# Minibinder variants against Coenzyme PQQ synthesis D

The target was Coenzyme PQQ synthesis D from Micromonosporaceae.

Target sequence: MRVRLEQGIVARVTRNGQLELISERSGLRYRFGATAAAMWIALQQQGGSLEQAAGVLAWQWSADPVATRRDFDVWLEDMLRAGLVRVE

Starting binder sequence: MELRELLYELLKSPTPEQANKIIRKLHRVARKSSDEDKERLPQIIVLILYTVSQGKPEEIAEDIANIASGLSPEVKEKVYDIAEEVKEESQ

Here is the predicted structure of the unmutated complex.
Amino acid sequence: MRVRLEQGIVARVTRNGQLELISERSGLRYRFGATAAAMWIALQQQGGSLEQAAGVLAWQWSADPVATRRDFDVWLEDMLRAGLVRVE
Amino acid sequence: MELRELLYELLKSPTPEQANKIIRKLHRVARKSSDEDKERLPQIIVLILYTVSQGKPEEIAEDIANIASGLSPEVKEKVYDIAEEVKEESQ
């Protein structure tokens, strides 16, 4: 499973370490905290692979892999619902 | 040496191994920190991750130092010590 930004959505890491997604069509900005930013960076590092990104993040943060994957899934569901990402 | 300069020296040639070591040490500091410091430490961690990926080390080092200025003095010193330790281990 690979996660991609939807068409017309751009992402950036803010100067205070947060994730901002911007819809170019609407101009709306969606701000997420540092945890979401870390998840997004891990996805980019792993070519959009959710499984690989969750594994890397769990290792980096010394966290339980099952709990980390669950947090990723919750975040992914929110992003899908908001039309910010798509799954391939 | 100022924290900003120390971070720039560390981040100008970042490796995933260095970044991961700093992140794991900072996470341990965060577990024992005040609620306010716990809010700032994840932001620093993300910026370190960003440097390894696509970052501009001078700008990112400045951004981290600015966030760290809001930490309690004890925690700020621990951040400095971690950065210095990791830099020395990489030399």

All structures and effects described here were computed, and none rests on a binding measurement.

## 1. N20F+R24A

In this binder, N20F+R24A was predicted to reduce binding. On the binder's helix 2, Asn20 had hydrogen-bonded to target Gln60, and Arg24 to Ser62 and the Trp59 backbone. Neither phenylalanine nor alanine can make such side-chain bonds, which may explain why the variant could not be placed reliably. The individual effects were not separated.

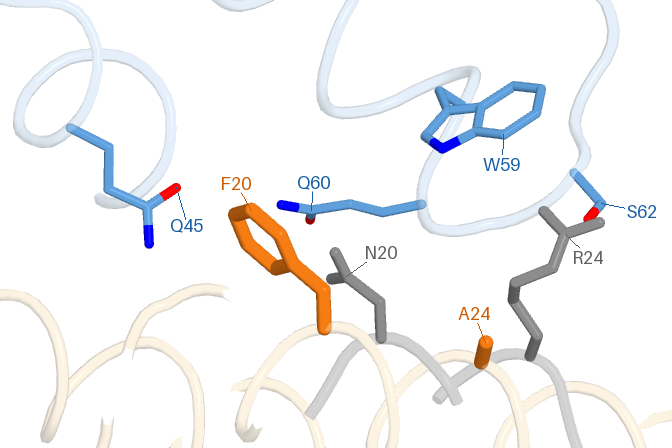
N20F+R24A near target Trp59, Gln60 and Ser62, with old side chains gray, new ones orange and target residues blue. Only one of the repeated predictions is pictured each time, with dashes for its possible hydrogen bonds; the text follows the consensus of the predictions, so the two can differ.

## 2. L47F+L49Y

Introducing L47F+L49Y lowered predicted binding. On the binder's helix 3, Leu47 had rested against target Gly17, and Leu49 against Ala38 and Ile41. No dependable complex emerged. Bulky rings may fit poorly against such small residues, although either change could have been responsible.

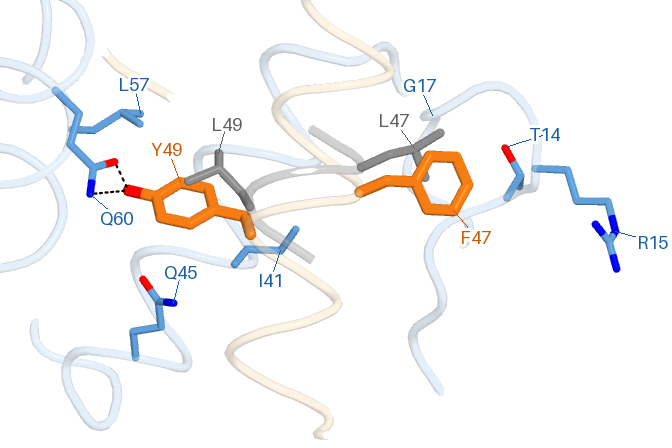
L47F+L49Y near target Gly17, Ile41 and Gln45.

## 3. I67V

The complex bearing I67V was predicted to be tighter than with the running best, still the starting design. On the binder's helix 4, valine touched target Asn16 just as the slightly larger isoleucine had, so the contacts did not explain the gain. I67V was carried forward.

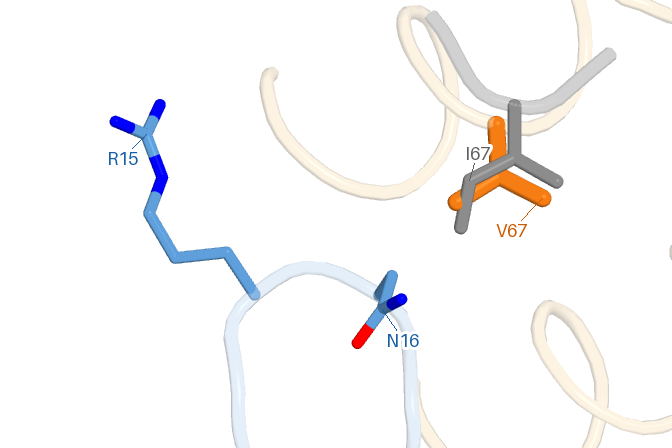
I67V beside target Arg15 and Asn16.

## 4. L47M

Relative to the running best, L47M sharply reduced predicted binding. Binder Leu47 had lain against target Arg15 and Gly17, whereas methionine left the binding mode uncertain. Glycine leaves the backbone exposed, and compact, branched leucine may cover it better than a longer, flexible chain.

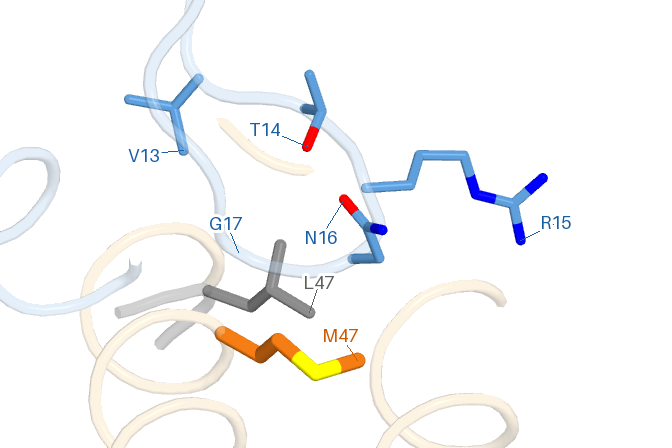
L47M beside target Arg15, Asn16 and Gly17.

## 5. D63L

In this binder, D63L was predicted to weaken binding greatly. Asp63, on the binder's helix 4, had formed a salt bridge with Arg15 in a target loop. Leucine is similar in shape but uncharged, and no reliable arrangement was found, plausibly because the arginine lost its partner.

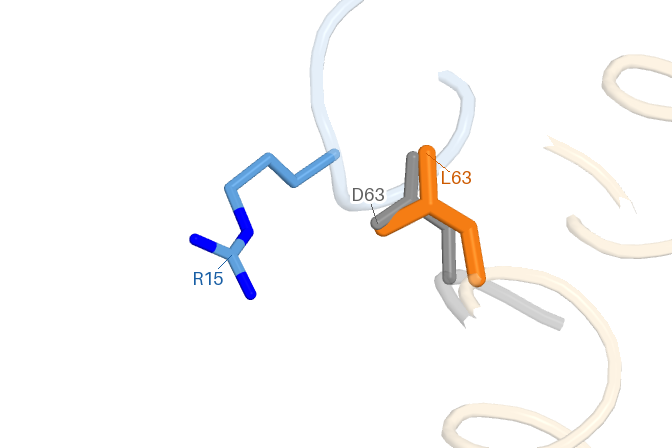
D63L beside target Arg15.

## 6. I45V+Y50K

Introducing I45V+Y50K lowered predicted binding substantially. On helix 3, binder Ile45 had contacted target Trp61, and Tyr50 had covered Val13. The changes shortened one nonpolar side chain and exchanged a ring for a charged chain. The docking became uncertain, and this variant alone could not show which change mattered.

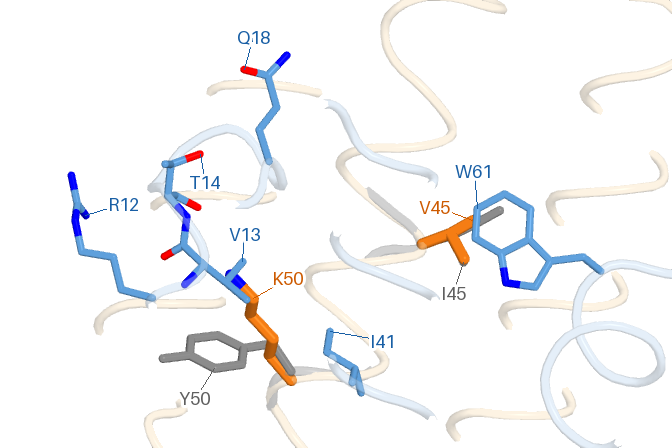
I45V+Y50K near target Val13, Ile41 and Trp61.

## 7. D63E

The complex bearing D63E was predicted to be far looser than with the running best. Glutamate kept the negative charge with which binder Asp63 had engaged target Arg15, yet gave no trustworthy complex. Together with D63L, this suggested that the site needs both the charge and the short reach of aspartate.

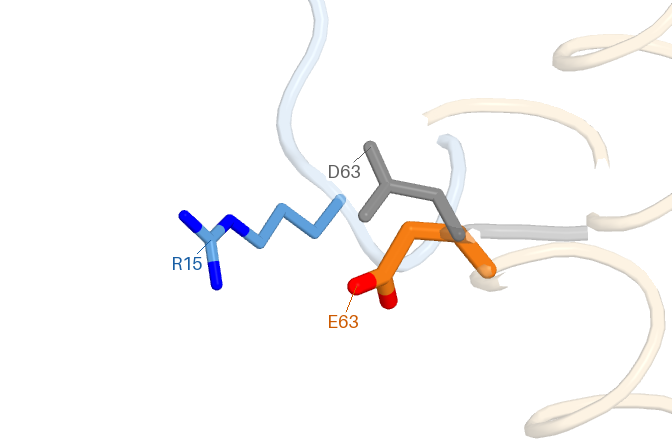
D63E beside target Arg15.

## 8. I45F

Relative to the running best, I45F did essentially nothing to predicted binding. Phenylalanine met target Trp61 as binder Ile45 had, suggesting that either an aliphatic or an aromatic surface can serve against this indole ring. Ile45 was retained.

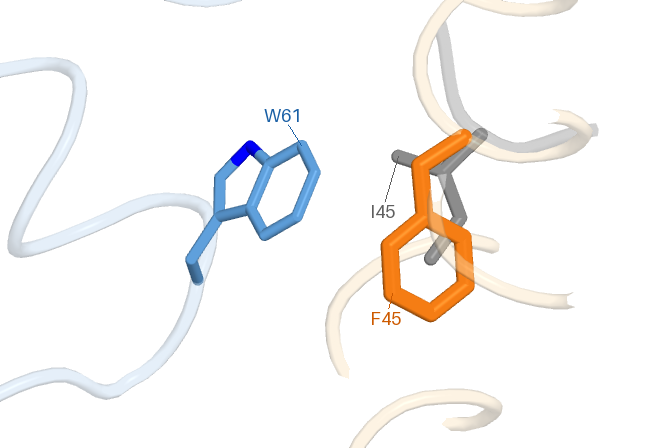
I45F beside target Trp61.

## 9. Y50K

In this binder, Y50K alone was predicted to reduce binding severely. Without the ring of binder Tyr50 against target Val13, the model settled on no clear position. Charged lysine is probably a poor cover for that nonpolar surface. This change sufficed to account for the loss in variant 6, leaving the effect of I45V unknown.

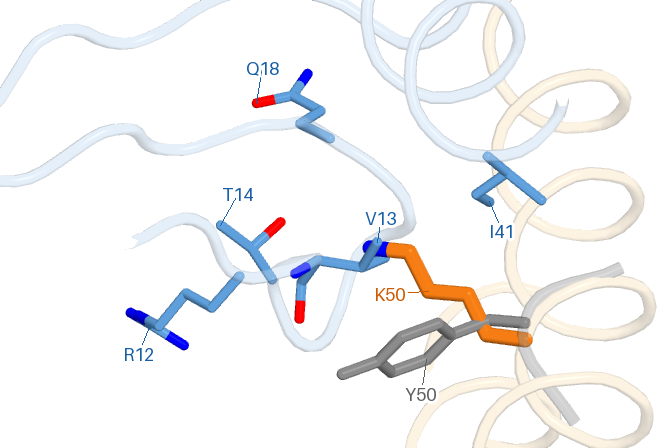
Y50K near target Arg12, Val13 and Ile41.

## 10. D35P+P42L

Introducing D35P+P42L raised predicted binding greatly. Binder position 35 had no persistent target contact before or after, while Leu42 lay against target Trp61 as Pro42 had. Elsewhere on the binder, Glu39 gained a hydrogen bond to the target's Ala34 backbone, and Gln43 gained one to the Asn16 backbone along with contact with Gly17.

Proline is tolerated at the start of a helix but distorts its interior, so moving it may have seated helix 3 better. Neither change was tested alone, and both were carried forward.

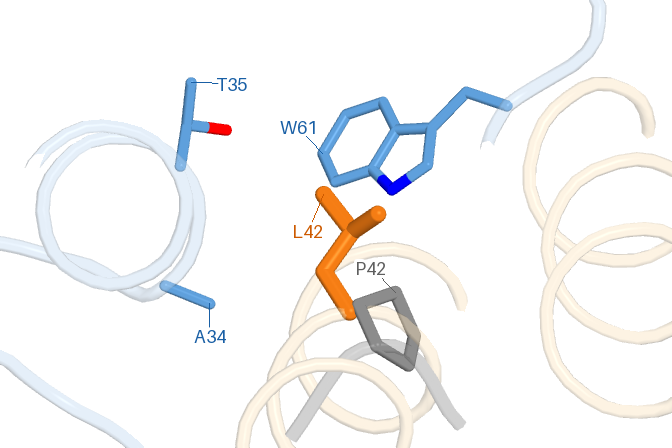
P42L near target Ala34, Thr35 and Trp61.

## 11. V46T

The complex bearing V46T was predicted to be looser than with the running best. Binder Val46 had nestled among target Gly17, Ala34, Ala37 and Ala38. Threonine kept Gly17 and Ala37 and hydrogen-bonded to the Ala34 backbone, but lost Ala38, while binder Gln43 left Gly17. New contacts from binder Leu49 and Tyr50 did not compensate. A hydroxyl probably suits this nonpolar hollow less well than a methyl group.

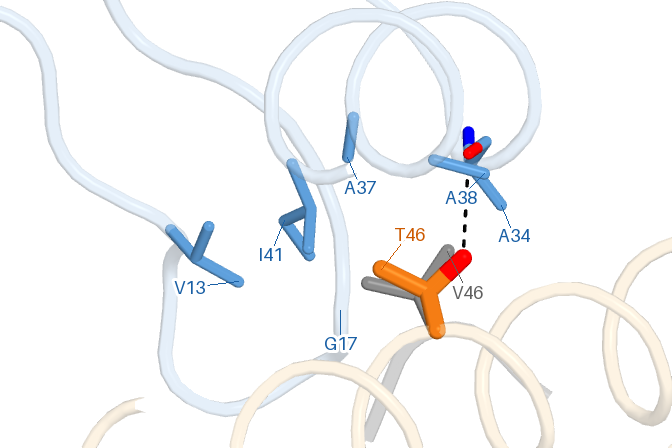
V46T among target Gly17, Ala34, Ala37 and Ala38.

## 12. L42K+L49F

Relative to the running best, L42K+L49F reduced predicted binding. Binder Lys42 gave up leucine's contact with target Trp61 and only grazed Ala34 and Thr35. Phe49 spread beyond target Ile41 to Ala38, Ala42, Gln45 and Gln60, but the hydrogen bonds from binder Glu39 and Gln43 to the target backbone disappeared. Broader contact at one site thus did not ensure a gain, although neither change was isolated.

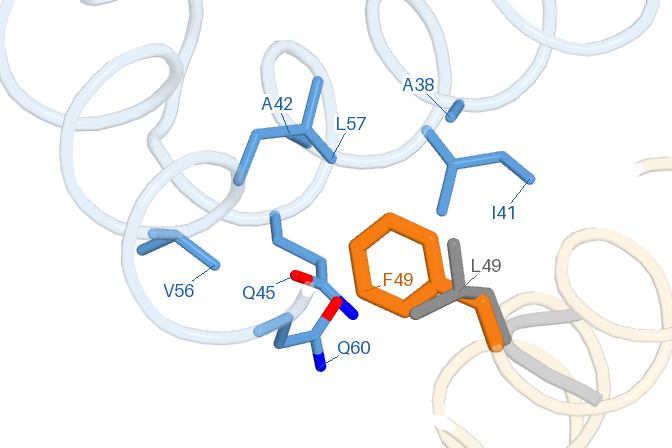
L49F near target Ala38, Ile41, Ala42, Gln45 and Gln60.

## 13. Q43E

In this binder, Q43E did not appreciably alter predicted binding. Glutamate stayed against target Asn16, Gly17 and Ala34 but hydrogen-bonded to Gln18 instead of the Asn16 backbone, and binder Arg24 lost its packing against target Trp59. One polar bond may have substituted for the other. Gln43 was retained.

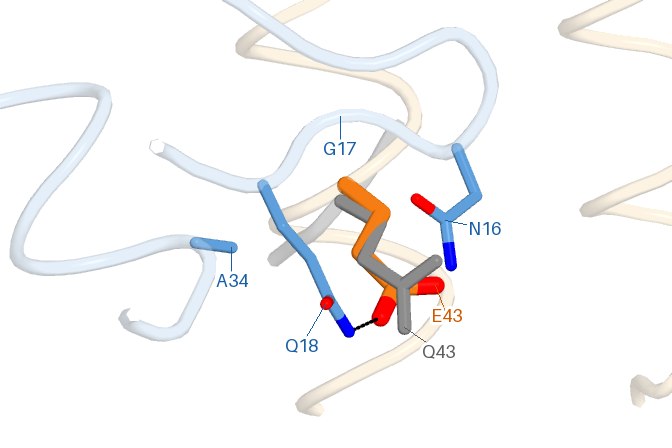
Q43E near target Asn16, Gly17, Gln18 and Ala34.

## 14. V46I

Introducing V46I lowered predicted binding markedly. Isoleucine touched the same target residues as binder Val46, namely Gly17, Ala34, Ala37 and Ala38, but binder Glu39 and Gln43 lost their hydrogen bonds to the target backbone. The extra carbon may have propped helix 3 away from a hollow that valine already filled.

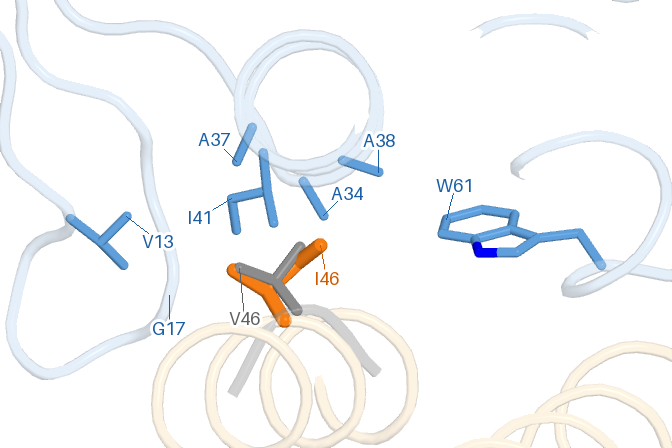
V46I among target Gly17, Ala34, Ala37 and Ala38.

## 15. K78I

The complex bearing K78I was predicted to be about as tight as with the running best. Position 78 lies on the binder's helix 5, where neither lysine nor isoleucine made lasting contact with the target, consistent with the neutral result. Lys78 was retained.

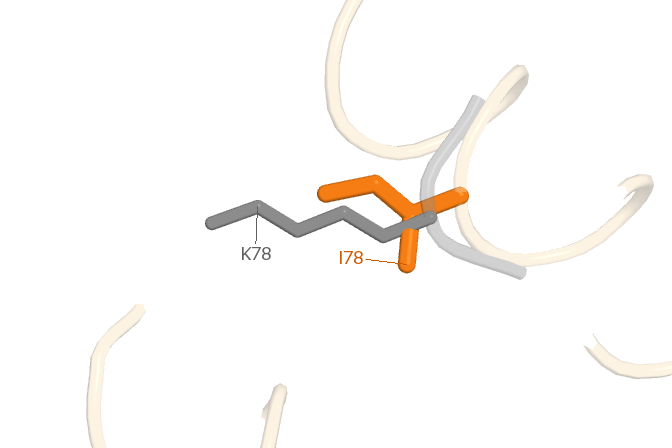
K78I, with no target residue close enough to be drawn.

## 16. V46L

Relative to the running best, V46L greatly reduced predicted binding. Binder Leu46 left valine's glycine and alanine hollow for target Val13, Leu19 and Ile41, and the binder shifted. Its His27 and Arg31 reached target Gln60 and its Lys38 reached Trp61, but Arg24 lost its bonds to target Trp59 and Ser62. As with isoleucine, the side chain appeared too large for the original site.

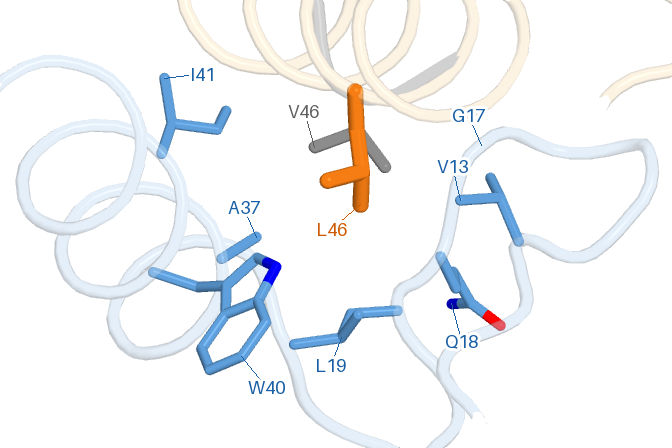
V46L near target Val13, Gly17, Leu19 and Ile41.

## 17. E39L

In this binder, E39L was predicted to weaken binding sharply. Glu39, on the binder's helix 3, had hydrogen-bonded to the backbone of target Ala34, at the start of a helix. Exposed amide groups at such sites favor a carboxylate, which leucine cannot mimic. This may explain why no convincing complex was obtained.

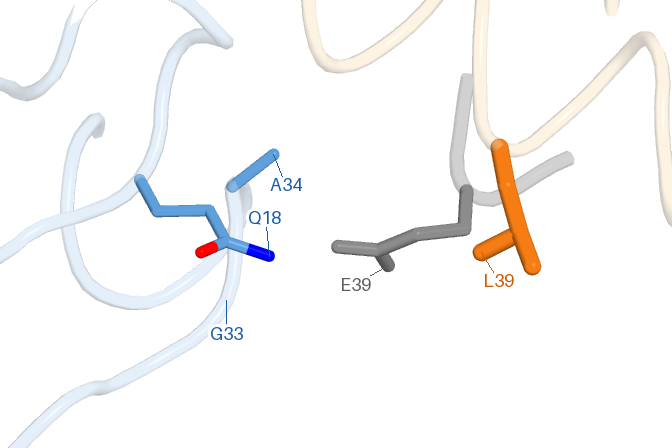
E39L near target Gln18, Gly33 and Ala34.

## 18. L49M

Introducing L49M raised predicted binding. In the running best, binder Leu49 had contacted only target Ile41. Methionine also reached Ala38, and binder Ile23 gained contact with target Gln60. Unlike the rings tried here alongside other changes, a flexible chain may adapt to this surface without disturbing neighboring hydrogen bonds. L49M was carried forward.

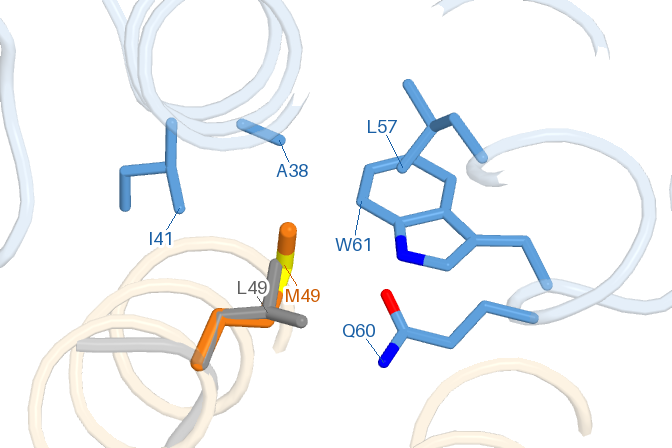
L49M near target Ala38, Ile41 and Gln60.

## Final design

The best design overall carried D35P+P42L+L49M+I67V. It was predicted to bind far better than the starting design, and its interface was modelled with confidence.

Final binder sequence: MELRELLYELLKSPTPEQANKIIRKLHRVARKSSPEDKERLLQIIVLIMYTVSQGKPEEIAEDIANVASGLSPEVKEKVYDIAEEVKEESQ

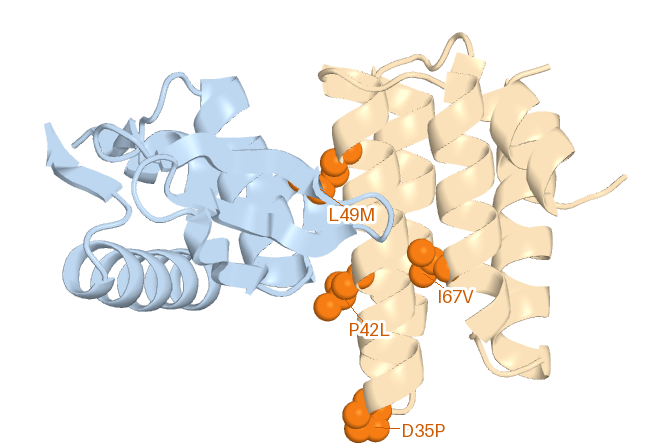
The final complex, with the target pale blue, the binder pale orange and side chains that differ from the start as orange spheres.

## What the predictions favor

The predictions favored a closely fitted helix 3, with binder Val46 in the hollow formed by target Gly17, Ala34, Ala37 and Ala38. Around it, they favored binder Leu47 against target Gly17, Met49 against Ala38 and Ile41, and Tyr50 over Val13. Target Trp61 was best served by nonpolar neighbors: leucine at binder position 42, introduced together with Pro35, and isoleucine or phenylalanine at 45.

The favored polar contacts ran from binder Glu39 to the target's Ala34 backbone, from Asp63 to Arg15, and from glutamine or glutamate at 43 to the Asn16–Gln18 stretch. Binder Asn20 and Arg24, tested only together, held target Trp59, Gln60 and Ser62, and valine was preferred to isoleucine at binder position 67 beside target Asn16.

The predictions argued against a larger or more polar residue at binder position 46, methionine at 47, lysine at 50, leucine at 39, and lengthening or neutralizing Asp63. Added contacts did not make up for displaced hydrogen bonds to the target backbone.